The surface this nanobody covers on chymotrypsin inhibitor-2, a small protease inhibitor from grasses of the Pooideae, takes in an exposed β-strand, part of the neighbouring helix and nearby loops, with a mixture of aliphatic and charged side chains. The structures and binding effects described here come from a prediction model, so they are informed guesses and not measurements.

Target: MSSVKKKPEGGNTDAAHHHSQKTEWPELVGKSVEEARKVILQDKPEARIIVLPLGTIVTMEYRIDRVRLFVDRLNTIAQVPRVG

Starting nanobody: QVQLVESGGGLVQPGGSLRLSCAASGFTFSNSQMNWYRQVPGQGLEWVTSIDDDGKIYYADSVKGRFTVSRDNPKSTVSLQMNSLKPEDTGVYYCMAAVFGGAVTFHWGQGTQVTVSS

The two are predicted to dock like this:
């Protein structure tokens, strides 16, 4: 996503900042929710994070801003967190 | 000890409304994601809605526009206003707390029955 912004000192040559490329966090499997939230929000500041017990039945719709965290009985991330 | 107590379930006709409440104790309520789940006959446990510790709200598509979740941190309660109820909303509704504080712990209420039937 790019946006056109007013910039009083220059033109529209500023680099666009976006995080649209990262959609998975395999490195977070086995980590705590608090650590996972920090990493995800650093990579994707607009992320809407939902914490769920592993095995929860969820809706199939895709949401580009949502990241579900499935947590096991040991309170650790049990599945690769993914945008959706 | 952590305790979650749901109330407000009952029998209602299609198109009707119910308001569920969940009273929490035994943890720092403001440091939690509060959730509603339902056990629908013939299906597994289904996520319905969440409201996180920052007050951000998430809904399953099947209830969006009909259900409204809210929390009252001073009273340690989370509520679910259910409008335009349909027979497929029938089930046992559970309040669940995901409590933050290093490790996440999950705590469940005993559930309250919602029956939508004519």
């Amino acid at each position: 996503m790019s946006s056109v912004k007013k910039k009083p000192e220059g033109g529209n040559t500023d680099a666009a900042h976006h995080h649209s490329q990262k959609t998975e966090w395999p490195e977070l499997v086995g980590k705590s929710v608090e650590e996972a939230r920090k990493v995800i929000l650093q990579d994707k500041p607009e992320a809407r994070i939902i914490v769920l017990p592993l095995g929860t039945i969820v809706t199939m719709e895709y949401r580009i801003d949502r990241v579900r965290l499935f947590v096991d009985r040991l309170n650790t991330i049990a599945q690769v967190p993914r945008v959706g | 000890q952590v305790q979650l107590v749901e109330s407000g379930g009952g029998l209602v006709q299609p198109g009707g409304s119910l308001r569920l409440s969940c009273a929490a104790s035994g943890f720092t309520f403001s440091n939690s994601q509060m959730n509603w789940y339902r056990q629908v006959p013939g299906q597994g446990l289904e996520w319905v809605t969440s409201i996180d510790d920052d007050g951000k709200i998430y809904y399953a598509d099947s209830v969006k526009g009909r259900f409204t979740v809210s929390r009252d941190n001073p009273k340690s309660t989370v509520s679910l206003q259910m409008n335009s109820l349909k027979p497929e909303d029938t089930g046992v509704y559970y309040c669940m707390a995901a409590v933050f504080g290093g490790a996440v712990t999950f705590h469940w209420g005993q559930g309250t029955q919602v029956t939508v039937s004519s």

Both chains are numbered sequentially, with no antibody numbering scheme. Each round modifies the best design so far, the incumbent, and is compared with it. The starting nanobody is not placed on the target with any confidence.

Round 1 substitutes Q to W at position 33, in CDR1, and is predicted to be deleterious. Neither version settles into a reliable pose, so no contacts explain the difference. Q33 stays.

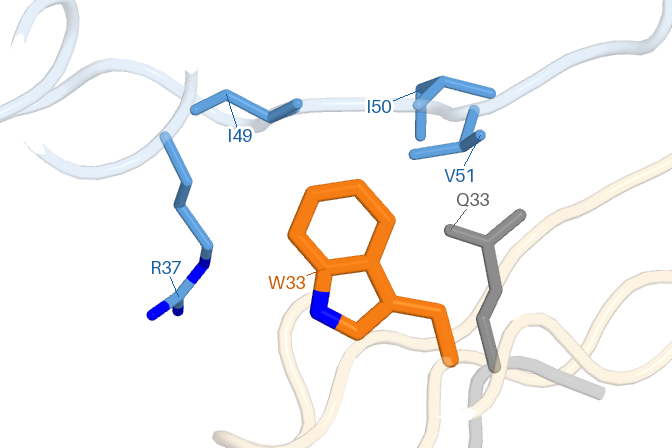
Q to W at position 33 near target R37, I49, I50 and V51, with the old side chain gray, the new one orange and target residues blue. Only one of the repeated predictions is pictured each time, with dashes for its possible hydrogen bonds; the discussion ignores those that don't recur across predictions.

Round 2 tries F to L at position 100, in CDR3, and the modelled interaction gets stronger. The nanobody now adopts a pose, yet L100 makes no consistent contact with the target, so the cause is unclear. This variant becomes the incumbent.

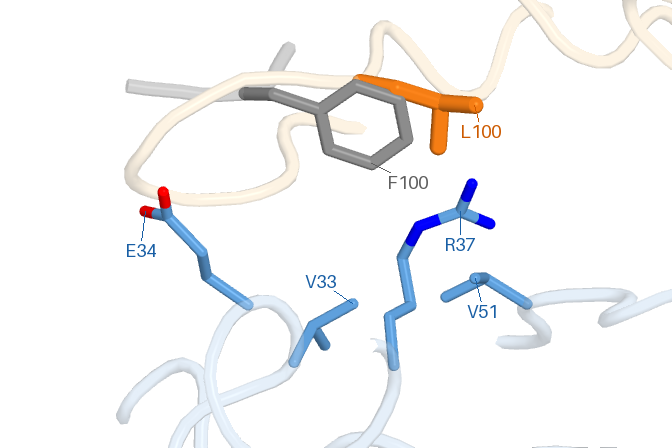
F to L at position 100, with target V33, E34, R37 and V51.

Round 3 pairs N to I at position 35, in CDR1, with Y to L at position 58, in CDR2. The combination is predicted to be beneficial, and both are kept. N35 has no stable contact, while I35 grazes the target's hydrophobic I50, V51 and L52. Y58 packs against target R48, I50, R63 and R66 and hydrogen-bonds to D65; the smaller leucine retains R48, I50 and R66.

The pose also shifts. Binder Q33 gains a hydrogen bond to the backbone of target I49, binder D53 a salt bridge to R37, and the backbone of binder I57 a hydrogen bond to R48. Binder Y37 leaves target T56, binder W47 loses its backbone bond to target I57, and a possibly repulsive approach of binder D61 to target E61 disappears. This round alone cannot apportion the credit.

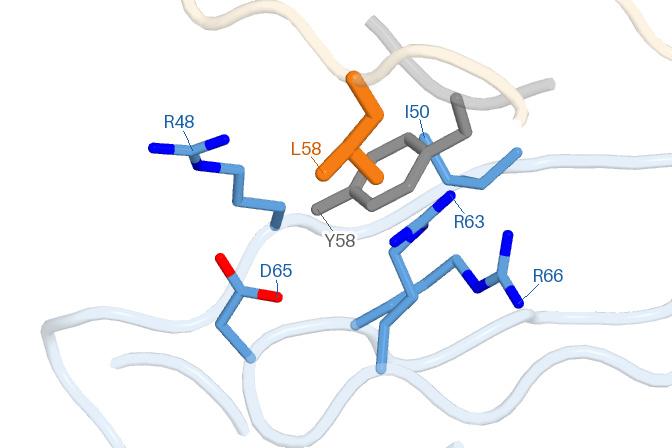
Y to L at position 58, with target R48, I50, R63, D65 and R66.

In round 4, D to G at position 52, in CDR2, strengthens the modelled interaction and is carried forward. The aspartate only brushes target I49, and glycine has no lasting contact, but binder K56 now hydrogen-bonds to the backbone of target P45 and A47. Removing a carboxylate or adding flexibility may let the loop position that lysine.

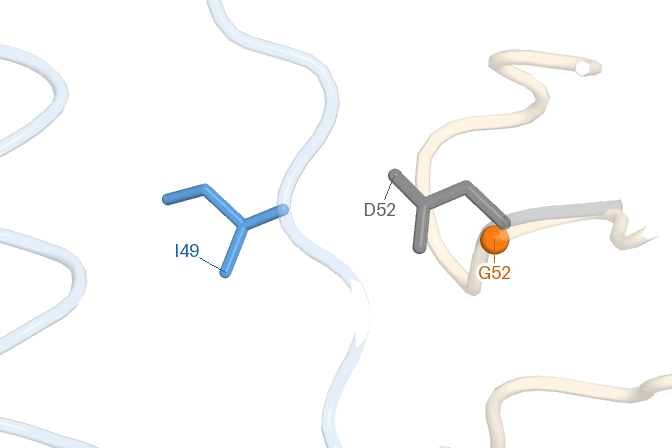
D to G at position 52, beside target I49.

Round 5 combines L to R at position 58 with L to F at position 100, and is predicted to be strongly deleterious. In the incumbent, L58 rests on target R48, I50 and R66, and L100 has come to pack on V51. The variant has no dependable pose. Putting an arginine among arginines could cause repulsion, and phenylalanine may fit poorly, but the effects cannot be separated. Both leucines remain.

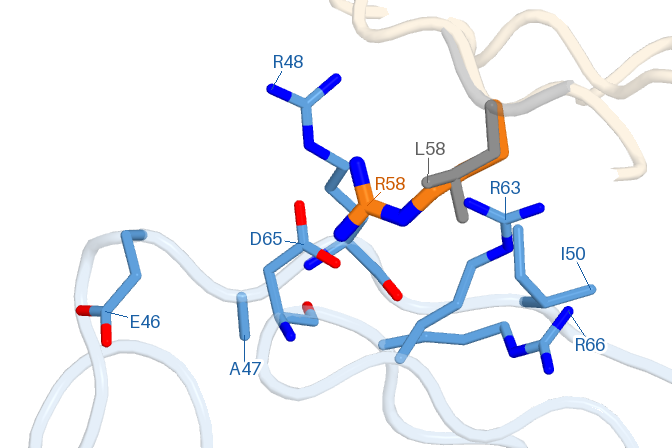
L to R at position 58, laid onto the earlier pose, with target E46, A47, R48, I50, R63, D65 and R66.

With L to R at position 100 in round 6, the modelled interaction gets much weaker. A well-defined pose is lost, and with it the packing on target V51. A charged side chain is presumably a poor partner for that valine, particularly with target R37 nearby.

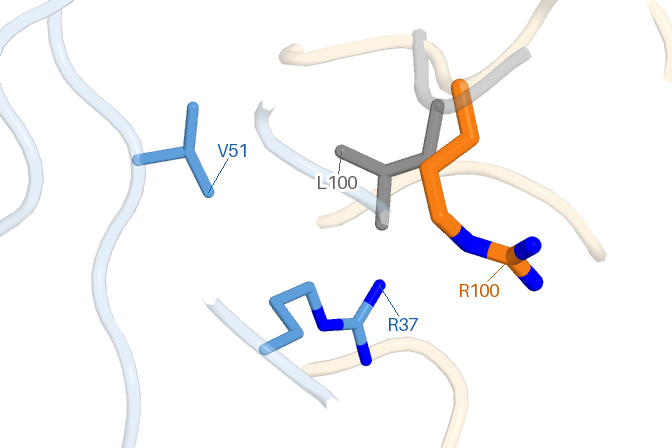
L to R at position 100, laid onto the earlier pose, with target R37 and V51.

Round 7 makes the substitution L to Y at position 58, which is predicted to be highly deleterious. Leucine's contacts with target R48, I50 and R66 give way to an uncertain placement. Tyrosine was accommodated before round 3, so the present arrangement may simply lack room for its ring. In this background, leucine matters in its own right.

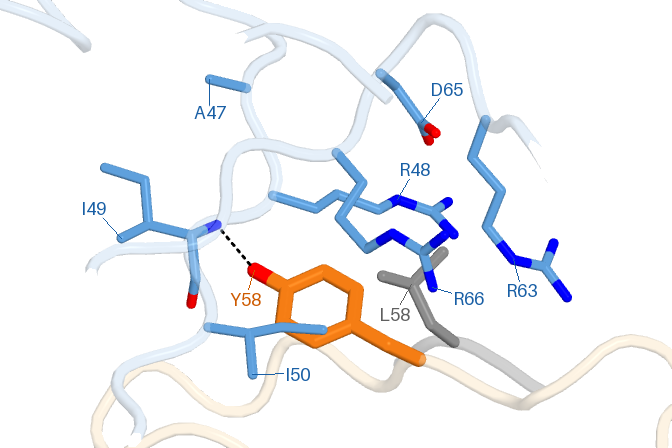
L to Y at position 58, with target A47, R48, I49, I50, R63, D65 and R66.

Round 8, Y to I at position 59 in CDR2, is predicted to be beneficial and gives a new incumbent. Either residue hydrogen-bonds to target R63 through its backbone, so the contacts do not account for the gain. A β-branched side chain might help the binder's strand hold its shape.

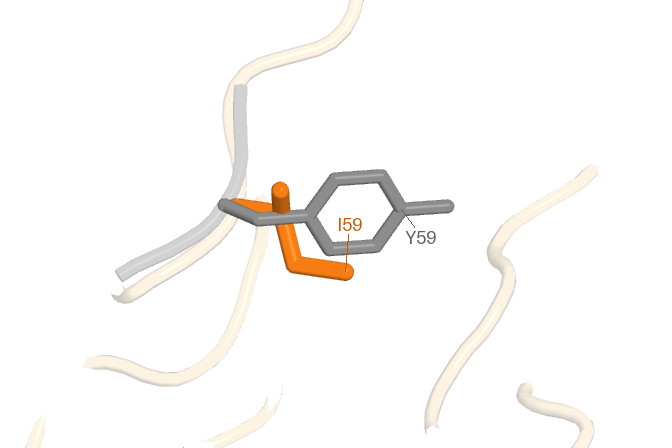
Y to I at position 59, with no target residue close enough to be drawn.

L to S at position 58, in round 9, leaves the modelled interaction far weaker. Serine only skims target R48 and I50 and loses R66. Binder D61 also moves against target E61, gaining packing and a backbone hydrogen bond but bringing like charges together. Serine seems too small and polar to replace leucine against isoleucine and the arginines' aliphatic stems.

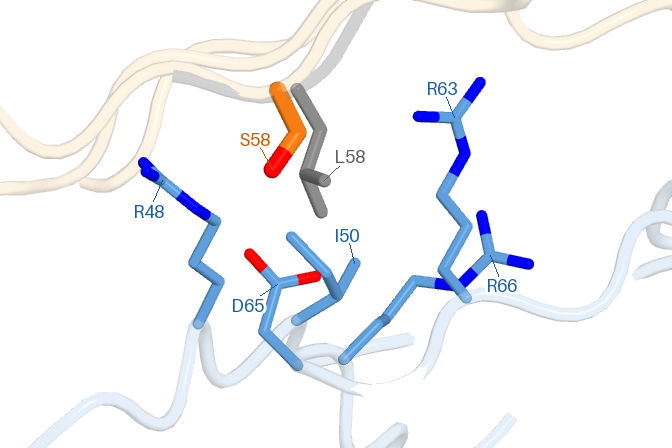
L to S at position 58, with target R48, I50, R63, D65 and R66.

Round 10 makes two CDR2 substitutions, S to T at position 50 and K to R at position 56. Together they are predicted to be strongly deleterious. Threonine packs on target I50, which serine just reaches. Arginine preserves lysine's packing on target R48 and its hydrogen bond to the A47 backbone, but loses the bond to P45. Binder W47 also comes away from target R63. Either substitution could be responsible, and neither is kept.

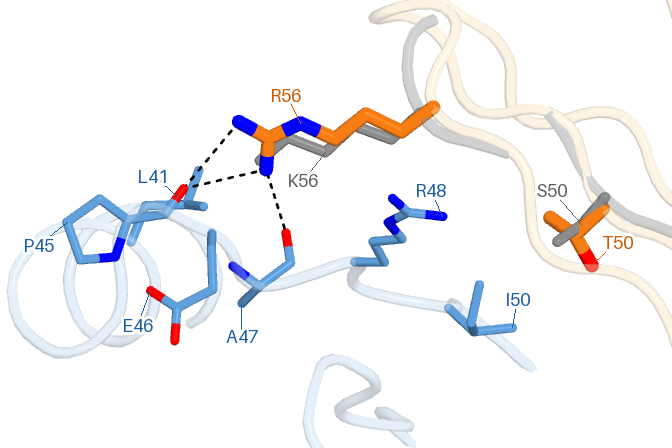
K to R at position 56 and S to T at position 50, with target L41, P45, E46, A47, R48 and I50.

Round 11 couples S to R at position 50 with F to G at position 106, in CDR3, and the modelled interaction weakens sharply. No convincing pose remains. F106 had covered target V51, L52, P53 and V71, which glycine cannot do, while arginine brings bulk and charge next to target I50. Either could plausibly unseat the binder.

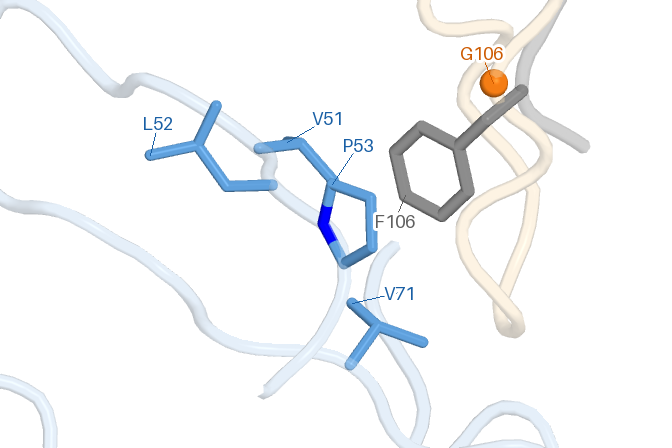
F to G at position 106, laid onto the earlier pose, with target V51, L52, P53 and V71.

In round 12, A to V at position 98, in CDR3, is predicted to be neutral. Valine turns a glancing contact with target V51 into real packing, and binder I35 now packs on target I50. The added contact brings no clear predicted gain, so the incumbent keeps alanine.

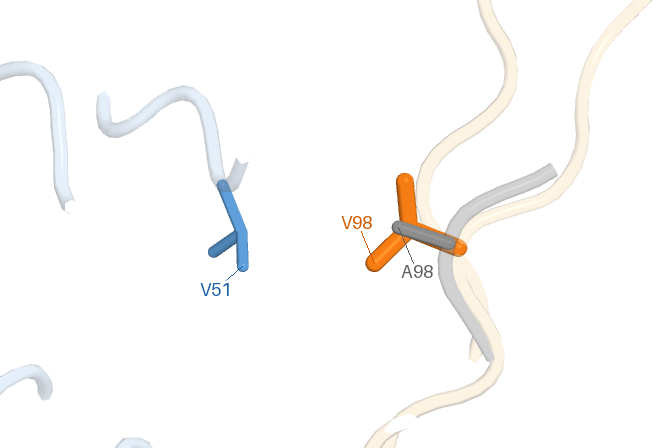
A to V at position 98, beside target V51.

Round 13 tests K to R at position 56 alone, and the modelled interaction gets much weaker. The binder docks differently: the arginine packs on target I57 and hydrogen-bonds to the backbone of target V58, far from lysine's partners P45, A47 and R48. Positive charge is evidently not enough, and lysine's compact tip may suit those backbone carbonyls better.

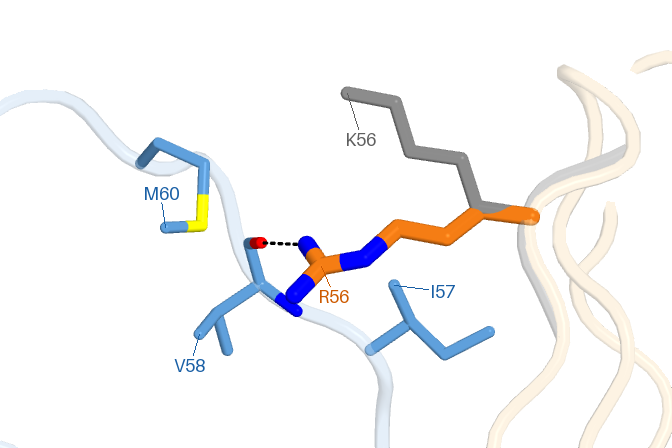
K to R at position 56, with the old binder laid onto the new pose, near target I57, V58 and M60.

Round 14 brings F to L at position 106, predicted to be severely deleterious. The model can no longer place the binder reliably. Leucine is hydrophobic too, but probably lacks the ring's breadth to span target V51, L52, P53 and V71.

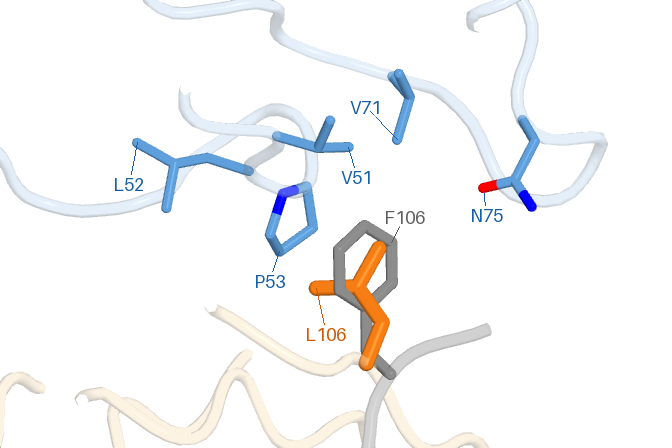
F to L at position 106, with target V51, L52, P53, V71 and N75.

Round 15 takes S to T at position 50 by itself, and the modelled interaction is much weaker. As in round 10, light contact with target I50 becomes packing, which does not obviously explain a loss. The extra methyl may crowd a tight spot. Each half of round 10 is thus predicted to be harmful alone.

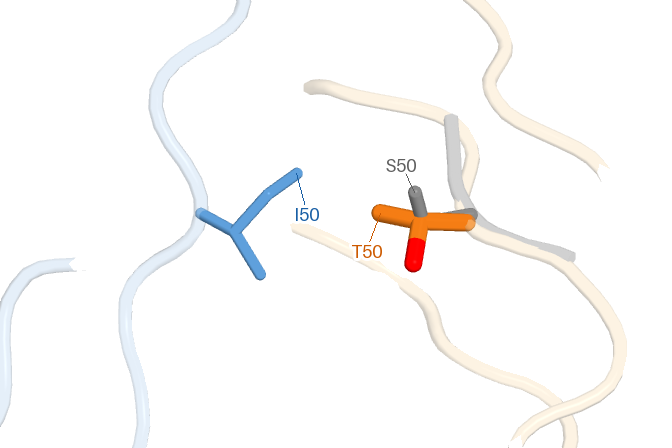
S to T at position 50, beside target I50.

In round 16, L to N at position 100 is predicted to be strongly deleterious. The binder takes another pose, where asparagine has no persistent target contact. Since it is close to leucine in size, its polarity is the likely problem against target V51.

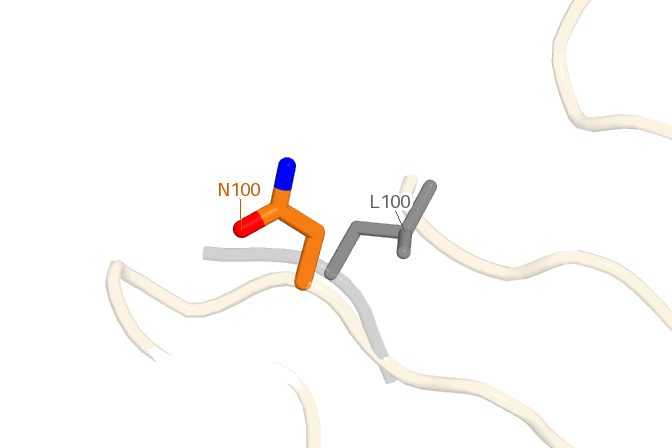
L to N at position 100, with the old binder laid onto the new pose and no target residue close enough to be drawn.

The best design overall is the incumbent from round 8. It carries N to I at position 35, D to G at 52, Y to L at 58, Y to I at 59 and F to L at 100. Its modelled interaction is far stronger than the starting nanobody's, and its interface is predicted with confidence.

Final nanobody: QVQLVESGGGLVQPGGSLRLSCAASGFTFSNSQMIWYRQVPGQGLEWVTSIGDDGKILIADSVKGRFTVSRDNPKSTVSLQMNSLKPEDTGVYYCMAAVLGGAVTFHWGQGTQVTVSS

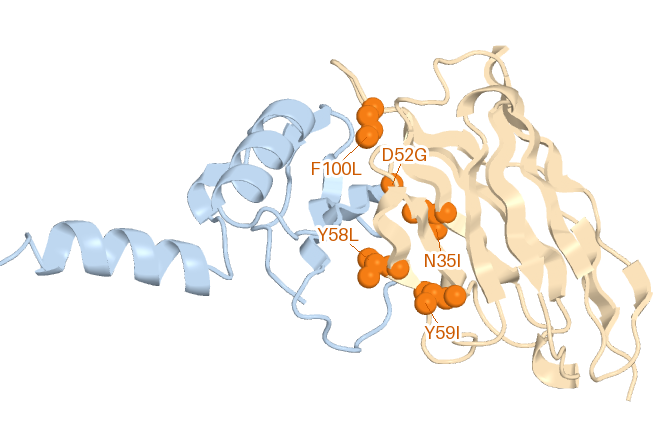
The whole final complex, with the target pale blue, the binder pale orange and side chains that differ from the start as orange spheres.

For this target, the predictions favor well-fitted hydrophobic cover over the strand from R48 to P53. That means aromatic binder F106 across target V51, L52, P53 and V71, aliphatic L100 on V51, and medium-sized L58 against R48, I50 and R66. Binder Q33 packs on target I50 and V51 and hydrogen-bonds to the V51 backbone, while binder V104 packs on V33 and its backbone bonds to N75.

Around that core, the predictions favor lysine at binder position 56 for the backbone of target P45 and A47, supported by glycine at 52, along with serine at 50 and isoleucine at 59. Binder D53 and D61 form salt bridges with target R37 and R63, W47 packs on R63, and the backbones of binder I57 and I59 bond to R48 and R63, though these contacts were not tested directly.

The predictions argue against polar or charged residues at binder position 100, much larger or smaller ones at 58, and loss of the ring at 106. Even conservative swaps at 50 and 56 are disfavored, and extra packing alone is no guarantee of stronger predicted binding.